The binder in this case, a nanobody, covers a largely helical patch on a D-Ala-D-Ala carboxypeptidase family metallohydrolase. The patch presents aromatic rings, polar side chains and exposed backbone at the edges of neighboring loops. All structures and binding effects described here are computed by a predictive model, not measured.

Target: MLNAYSRRKDGNALLSRSFRVREFACRDGSDPLFVDSALVQLLQDIRDHFGAPVVITSGYRTAAHNKAVGGAPYSQHCYGRAADIRVAGVPVEQLAAYAETLLPGTGGIGRYPVKAGRAAGWVHVDVRPVKSRWTG

Starting nanobody: QVQLQESGGGLVQAGGSLRLSCAASGSTSNIDVIGWYRQAPGKEREQVAGIRSSGKTKYADSVKGRFTISRDNDTVYLQMNSLKPEDTAVYYCAAFVRRSSRGSVPGVYWGQGTQVTVSS

Here is the predicted structure of the unmutated complex.
Amino acid sequence: MLNAYSRRKDGNALLSRSFRVREFACRDGSDPLFVDSALVQLLQDIRDHFGAPVVITSGYRTAAHNKAVGGAPYSQHCYGRAADIRVAGVPVEQLAAYAETLLPGTGGIGRYPVKAGRAAGWVHVDVRPVKSRWTG
Amino acid sequence: QVQLQESGGGLVQAGGSLRLSCAASGSTSNIDVIGWYRQAPGKEREQVAGIRSSGKTKYADSVKGRFTISRDNDTVYLQMNSLKPEDTAVYYCAAFVRRSSRGSVPGVYWGQGTQVTVSS
């Protein structure tokens, strides 16, 4: 279920055992922000498995911020359904393969490994109803 | 360390059935989930089914209703019914080990793969 939050008023509120509202806020500093509870549960399950912090490098994006960072026009980040994540010491492929056990028939999973022009990798996860898999 | 051994692959006609087995050995106490994955030539590997230590199962939509994952101790089975030519692939099992309170590092362990060929 998609929920609206105030970054200023709700930022420290727990959405789950390990995630607070502010971790999903758009990096442009805007308020309000939107987060689907299914995304929070997905990230909590990932966190529980690895036993290490899941770092959200990009969560909710306003349309303006999404354009500024080169995001796709109907990015799931703009709907509060997506997060770009890392887990320290966990390779991109291991993280993505685990996320797939949680979303075998739905959701978007994008692998962004280290390559020329990208010094650190990440995994995109989202809770869209249609399965989508890619490597960026 | 976890080691996985797949078996049960082979050649079968469309509409037929096969049962794959994945026997886990070694340090199996912290396995969170065992999943079956498949990779057809020229395609990316995809998860087909998974079974958690709790017994909860999940399936890809493409196999739901035709495939059944099950578990007996440290052996996981994939019963594949109503097979179609598009199910032709190498099938791999993978075991995902969670971090334990004793400091074990999360890991993923893959089997060697077993070929499934479905002829029309």
């Amino acid at each position: 279920m998609l929920n609206a939050y105030s970054r200023r008023k709700d930022g420290n509120a727990l959405l789950s055992r390990s995630f607070r509202v502010r971790e999903f806020a758009c990096r442009d500093g805007s308020d309000p922000l939107f987060v689907d509870s299914a995304l929070v549960q997905l990230l909590q399950d990932i966190r529980d498995h690895f036993g290490a912090p899941v770092v959200i490098t990009s969560g909710y994006r306003t349309a303006a911020h999404n354009k500024a960072v080169g995001g796709a026009p109907y990015s799931q980040h703009c709907y509060g359904r997506a997060a770009d994540i890392r887990v320290a010491g966990v390779p991109v492929e291991q993280l993505a393969a685990y996320a797939e056990t949680l979303l075998p028939g739905t959701g978007g999973i994008g692998r962004y490994p280290v390559k020329a022009g990208r010094a650190a990798g990440w995994v995109h996860v989202d809770v869209r109803p249609v399965k989508s898999r890619w490597t960026g | 360390q976890v080691q996985l051994q797949e078996s049960g692959g082979g050649l079968v006609q469309a509409g037929g059935s096969l049962r794959l087995s994945c026997a886990a050995s070694g340090s199996t106490s912290n396995i969170d989930v065992i999943g079956w994955y498949r990779q057809a030539p020229g395609k990316e590997r995809e998860q087909v089914a998974g079974i958690r230590s709790s017994g909860k199962t999940k399936y890809a939509d493409s196999v739901k209703g035709r495939f059944t994952i099950s578990r007996d101790n440290d052996t996981v089975y994939l019963q594949m019914n109503s097979l179609k030519p598009e199910d032709t692939a190498v099938y791999y099992c993978a075991a995902f080990v969670r971090r334990s309170s004793r400091g074990s590092v999360p890991g993923v362990y893959w089997g060697q793969g077993t070929q499934v060929t479905v002829s029309s």

Positions run sequentially along each chain, without antibody-specific numbering. Initially, binder D32, V33, R52 and F96 gather around target Y98 and T101, while CDR3 also reaches target H49, F50, G51 and Q94. Each mutant is compared with the reference, the best design so far.

The first mutant substitutes V to I at position 108, in CDR3, and predicted affinity increases. Both side chains rest against target Q94, and the extra carbon may fill that space better. Elsewhere, binder D32 gains packing against target Y98 and V33 loses it, while the framework gives up a hydrogen bond to target A97 and a salt bridge to target K131. This mutant becomes the reference.

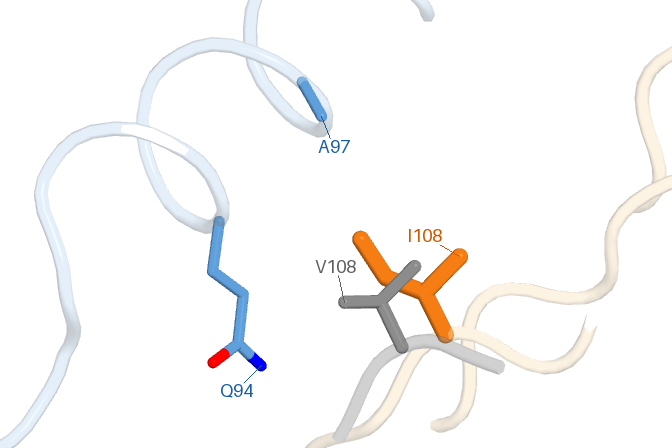
V to I at position 108 near target Q94 and A97, with the old side chain gray, the new one orange and target residues blue. Only one of the repeated predictions is pictured each time, with dashes for its possible hydrogen bonds; a bond that most other predictions lack is treated as absent in the text.

Combining D to E at position 32, R to W at position 99 and I to T at position 108 sharply decreases predicted affinity. The model cannot place this mutant reliably. The original residues touch target H49 and Y98, the H49 to G51 stretch, and Q94, respectively, but the effects of their replacements cannot be separated.

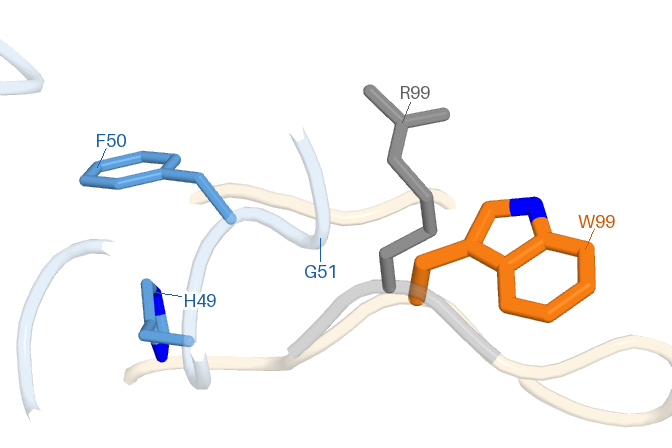
R to W at position 99, overlaid on the reference pose beside target H49, F50 and G51.

With V to P at position 105, the modelled interface deteriorates. Neither residue touches the target consistently, yet binder R99 loses its backbone hydrogen bond to target H49 and its packing on G51, and binder P106 leaves target F50. Proline restricts the backbone, so it probably reshapes CDR3.

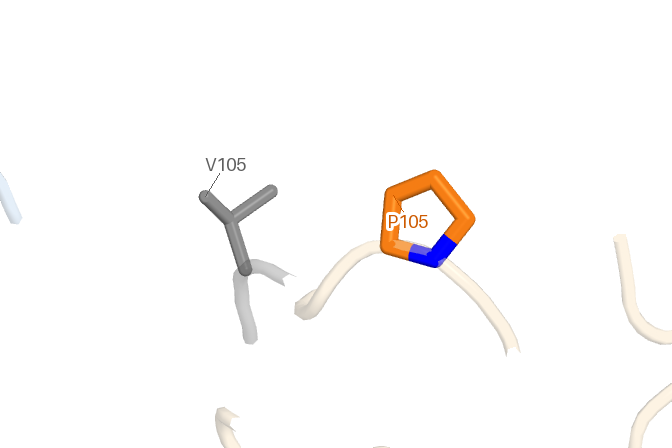
V to P at position 105, with the previous binder overlaid on the new pose and no target residue close enough to draw.

Substituting R to P at position 52, in CDR2, causes a large decrease in predicted affinity. The arginine hydrogen-bonds to target Y98, whereas the mutant has no dependable pose. Proline cannot donate that bond and may also distort the start of the loop.

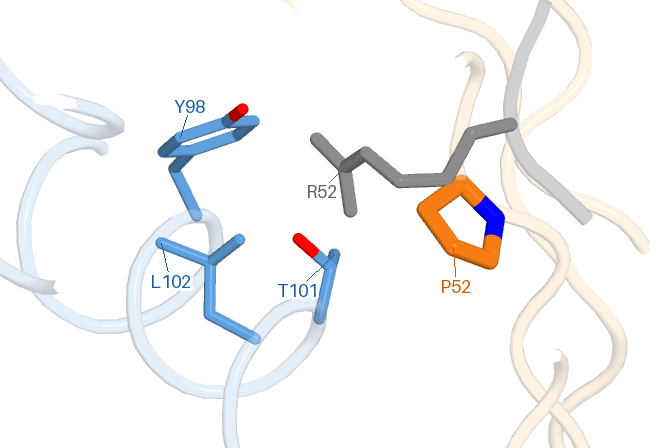
R to P at position 52, overlaid on the reference pose near target Y98, T101 and L102.

The next mutant carries R to G at position 52, R to L at position 98 and I to V at position 108. Its modelled interface deteriorates severely, leaving the placement uncertain. Since valine was accommodated in the starting design, suspicion falls on removing the arginines, which contact target Y98 and H49, respectively.

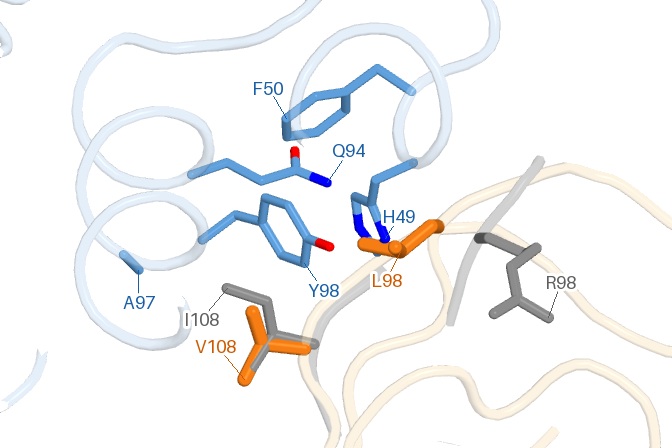
R to L at position 98 and I to V at position 108, overlaid on the reference pose near target H49, F50 and Q94.

Within CDR3, R to H at position 99, V to K at position 105 and P to A at position 106 together increase predicted affinity. Histidine keeps the backbone hydrogen bond to target H49 and the packing on G51, and trades a bond to the F50 backbone for packing against that residue. Alanine, like proline, touches target F50 and bonds through its backbone to Q94, while position 105 still makes no stable contact. No single substitution can be credited, and all three enter the reference.

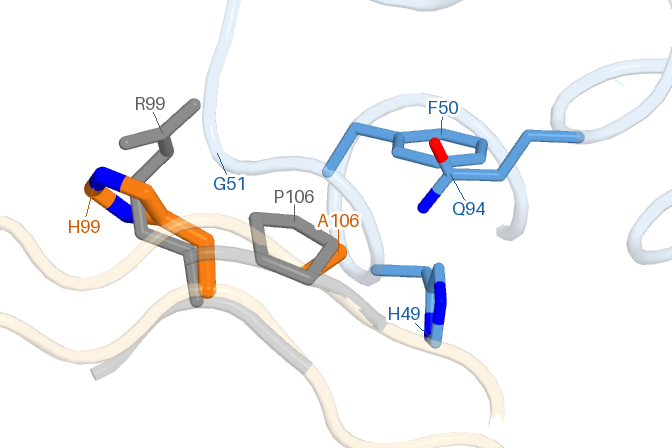
R to H at position 99 and P to A at position 106, beside target H49, F50, G51 and Q94.

Shortening a CDR2 side chain, K to A at position 58, improves the modelled interface. The hydrogen bond to the target L102 backbone disappears, but packing against target P104 remains. That bond may not repay the cost of immobilizing and partly desolvating a lysine. The alanine is carried forward.

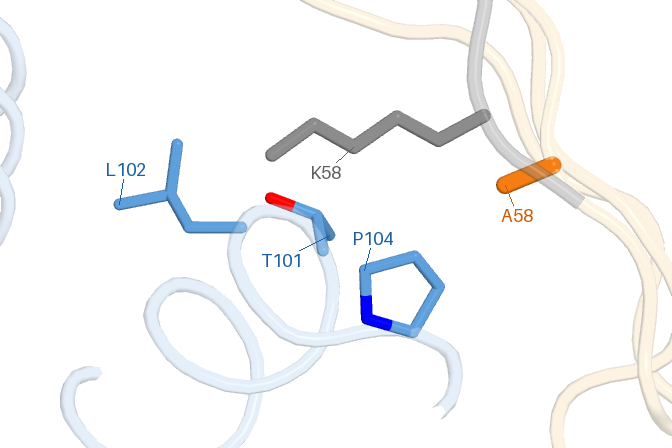
K to A at position 58, beside target T101, L102 and P104.

For R to F at position 98, predicted affinity decreases steeply. The binder's arginine lies against target H49, but with phenylalanine no convincing arrangement emerges. A rigid, nonpolar ring seems a poor replacement for a flexible, charged chain here.

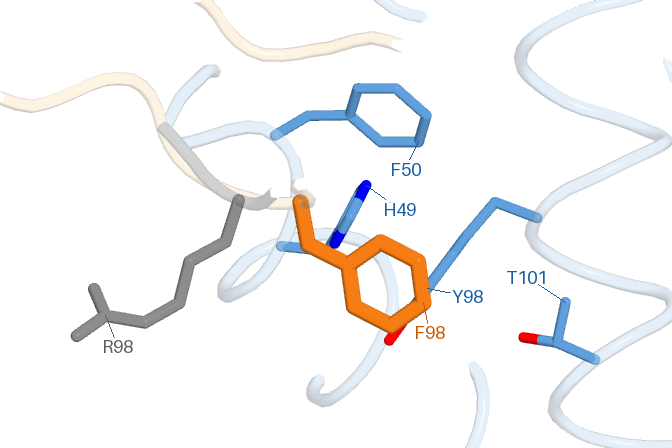
R to F at position 98, overlaid on the reference pose near target H49, F50 and Y98.

The substitution G to S at position 107 makes the modelled interface deteriorate markedly. Either residue only grazes target Q94, although binder R52 loses a hydrogen bond to the target T101 backbone. The local contacts do not explain the result; CDR3 may need a backbone conformation that glycine adopts more easily.

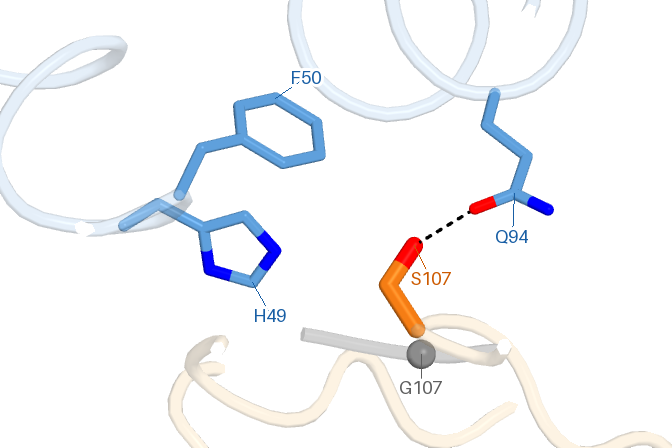
G to S at position 107, near target H49, F50 and Q94.

After I to Q at position 108, predicted affinity is essentially unchanged. Glutamine still lies against target Q94 and adds a hydrogen bond to its backbone, while binder A106 loses its bond to the same residue. Gain and loss may cancel, and the reference keeps isoleucine.

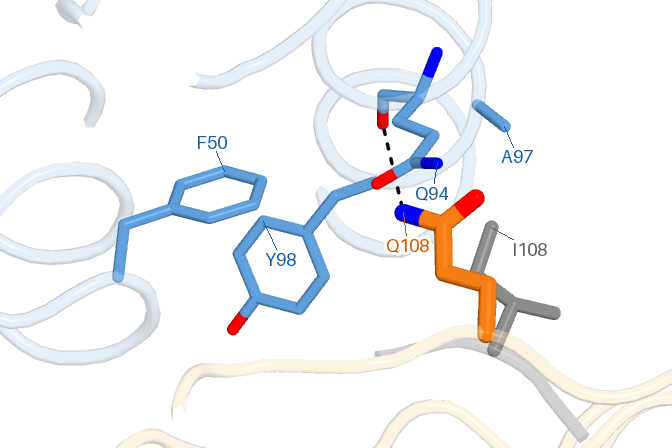
I to Q at position 108, near target F50, Q94, A97 and Y98.

Reversing a charge in CDR1, D to K at position 32, greatly decreases predicted affinity. Aspartate packs against and hydrogen-bonds to target H49 and Y98, which lysine scarcely reaches. Binder A106 also gains contact with target H49 and loses its bond to Q94. A short carboxylate can accept hydrogen bonds from both target side chains, a role that lysine's ammonium group cannot fill.

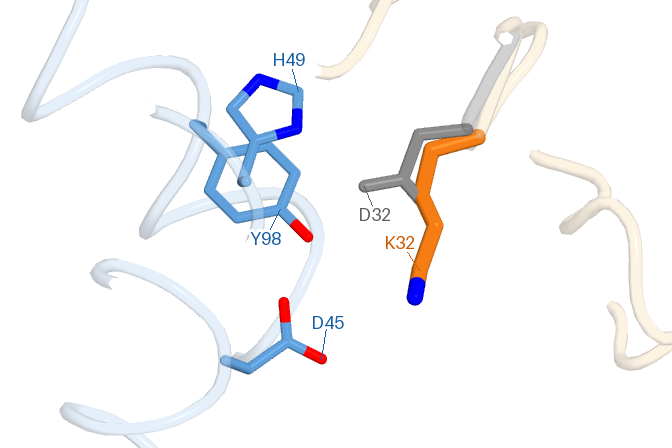
D to K at position 32, near target D45, H49 and Y98.

When D to Q at position 32, R to Q at position 52 and F to Y at position 96 are combined, the modelled interface deteriorates drastically. No trustworthy pose remains. All three original residues contact target Y98, with the phenylalanine also covering A97 and T101, so this cluster is probably disrupted, though the individual contributions are unknown.

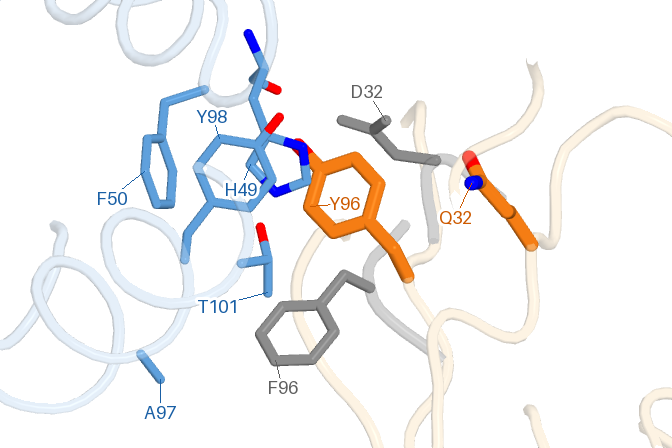
F to Y at position 96 and D to Q at position 32, overlaid on the reference pose near target H49, A97, Y98 and T101.

Introducing R to Y at position 98 brings a large decrease in predicted affinity. Tyrosine lies against target H49 just as arginine does, so the contacts offer no explanation. Taken with the phenylalanine mutant, this suggests that arginine's charge or shape matters beyond simple packing.

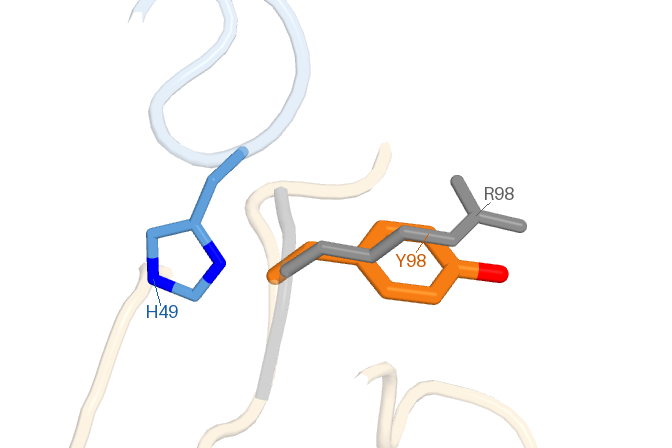
R to Y at position 98, beside target H49.

A mutant with A to K at position 58, H to R at position 99 and S to G at position 101 shows decreased predicted affinity. Lysine regains its bond to the target L102 backbone, arginine adds one to the target G51 backbone, and binder position 101 remains without lasting contact. The decline fits the earlier preference for alanine at position 58, without isolating it: more hydrogen bonds need not make a better interface.

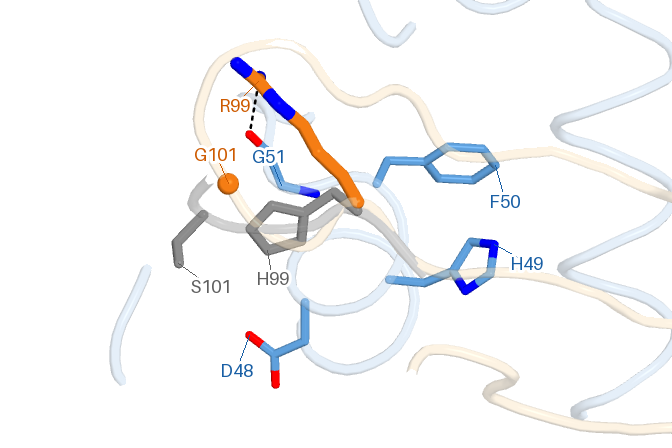
H to R at position 99 and S to G at position 101, near target D48, H49, F50 and G51.

With D to Y at position 32, A to V at position 58 and R to K at position 98, predicted affinity decreases heavily. The model finds no credible placement. The original residues touch target H49, Y98 and P104, and losing the aspartate's hydrogen bonds is a plausible cause. Whether lysine alone could replace binder R98 remains open.

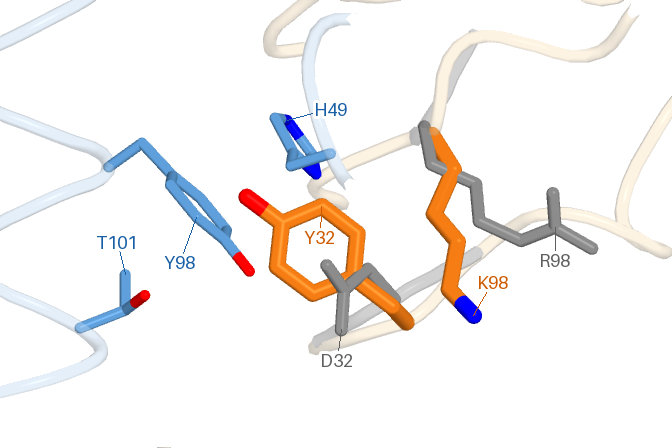
D to Y at position 32 and R to K at position 98, overlaid on the reference pose near target H49, Y98 and T101.

The best design overall is the reference established by K to A at position 58, which also carries I108, H99, K105 and A106. Its modelled interface is confidently placed and greatly improved over the start.

Final nanobody: QVQLQESGGGLVQAGGSLRLSCAASGSTSNIDVIGWYRQAPGKEREQVAGIRSSGKTAYADSVKGRFTISRDNDTVYLQMNSLKPEDTAVYYCAAFVRHSSRGSKAGIYWGQGTQVTVSS

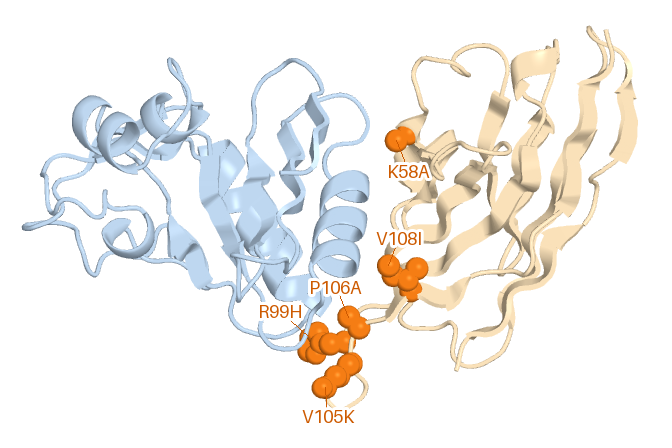
The final complex, with the target pale blue, the binder pale orange and side chains that differ from the start as orange spheres.

The predictions favor a binder that surrounds target H49, Y98 and T101 with well-matched side chains. These are a short, acidic hydrogen-bond acceptor at binder position 32, an arginine at 52 bonding to target Y98 and T101, and another at 98 lying against H49. V33 and F96 supply nonpolar packing, although neither was varied alone.

Around this core, the predictions favor a small side chain at binder position 58 against target P104, and isoleucine or glutamine at 108 against Q94. Binder H99 and A106, favored as a group with K105, cover target F50 and make backbone hydrogen bonds to H49 and Q94, respectively. The binder substitutions predicted to be worth avoiding are a positive charge at 32, aromatic rings at 98, proline at 52 or 105, and serine in place of glycine at 107.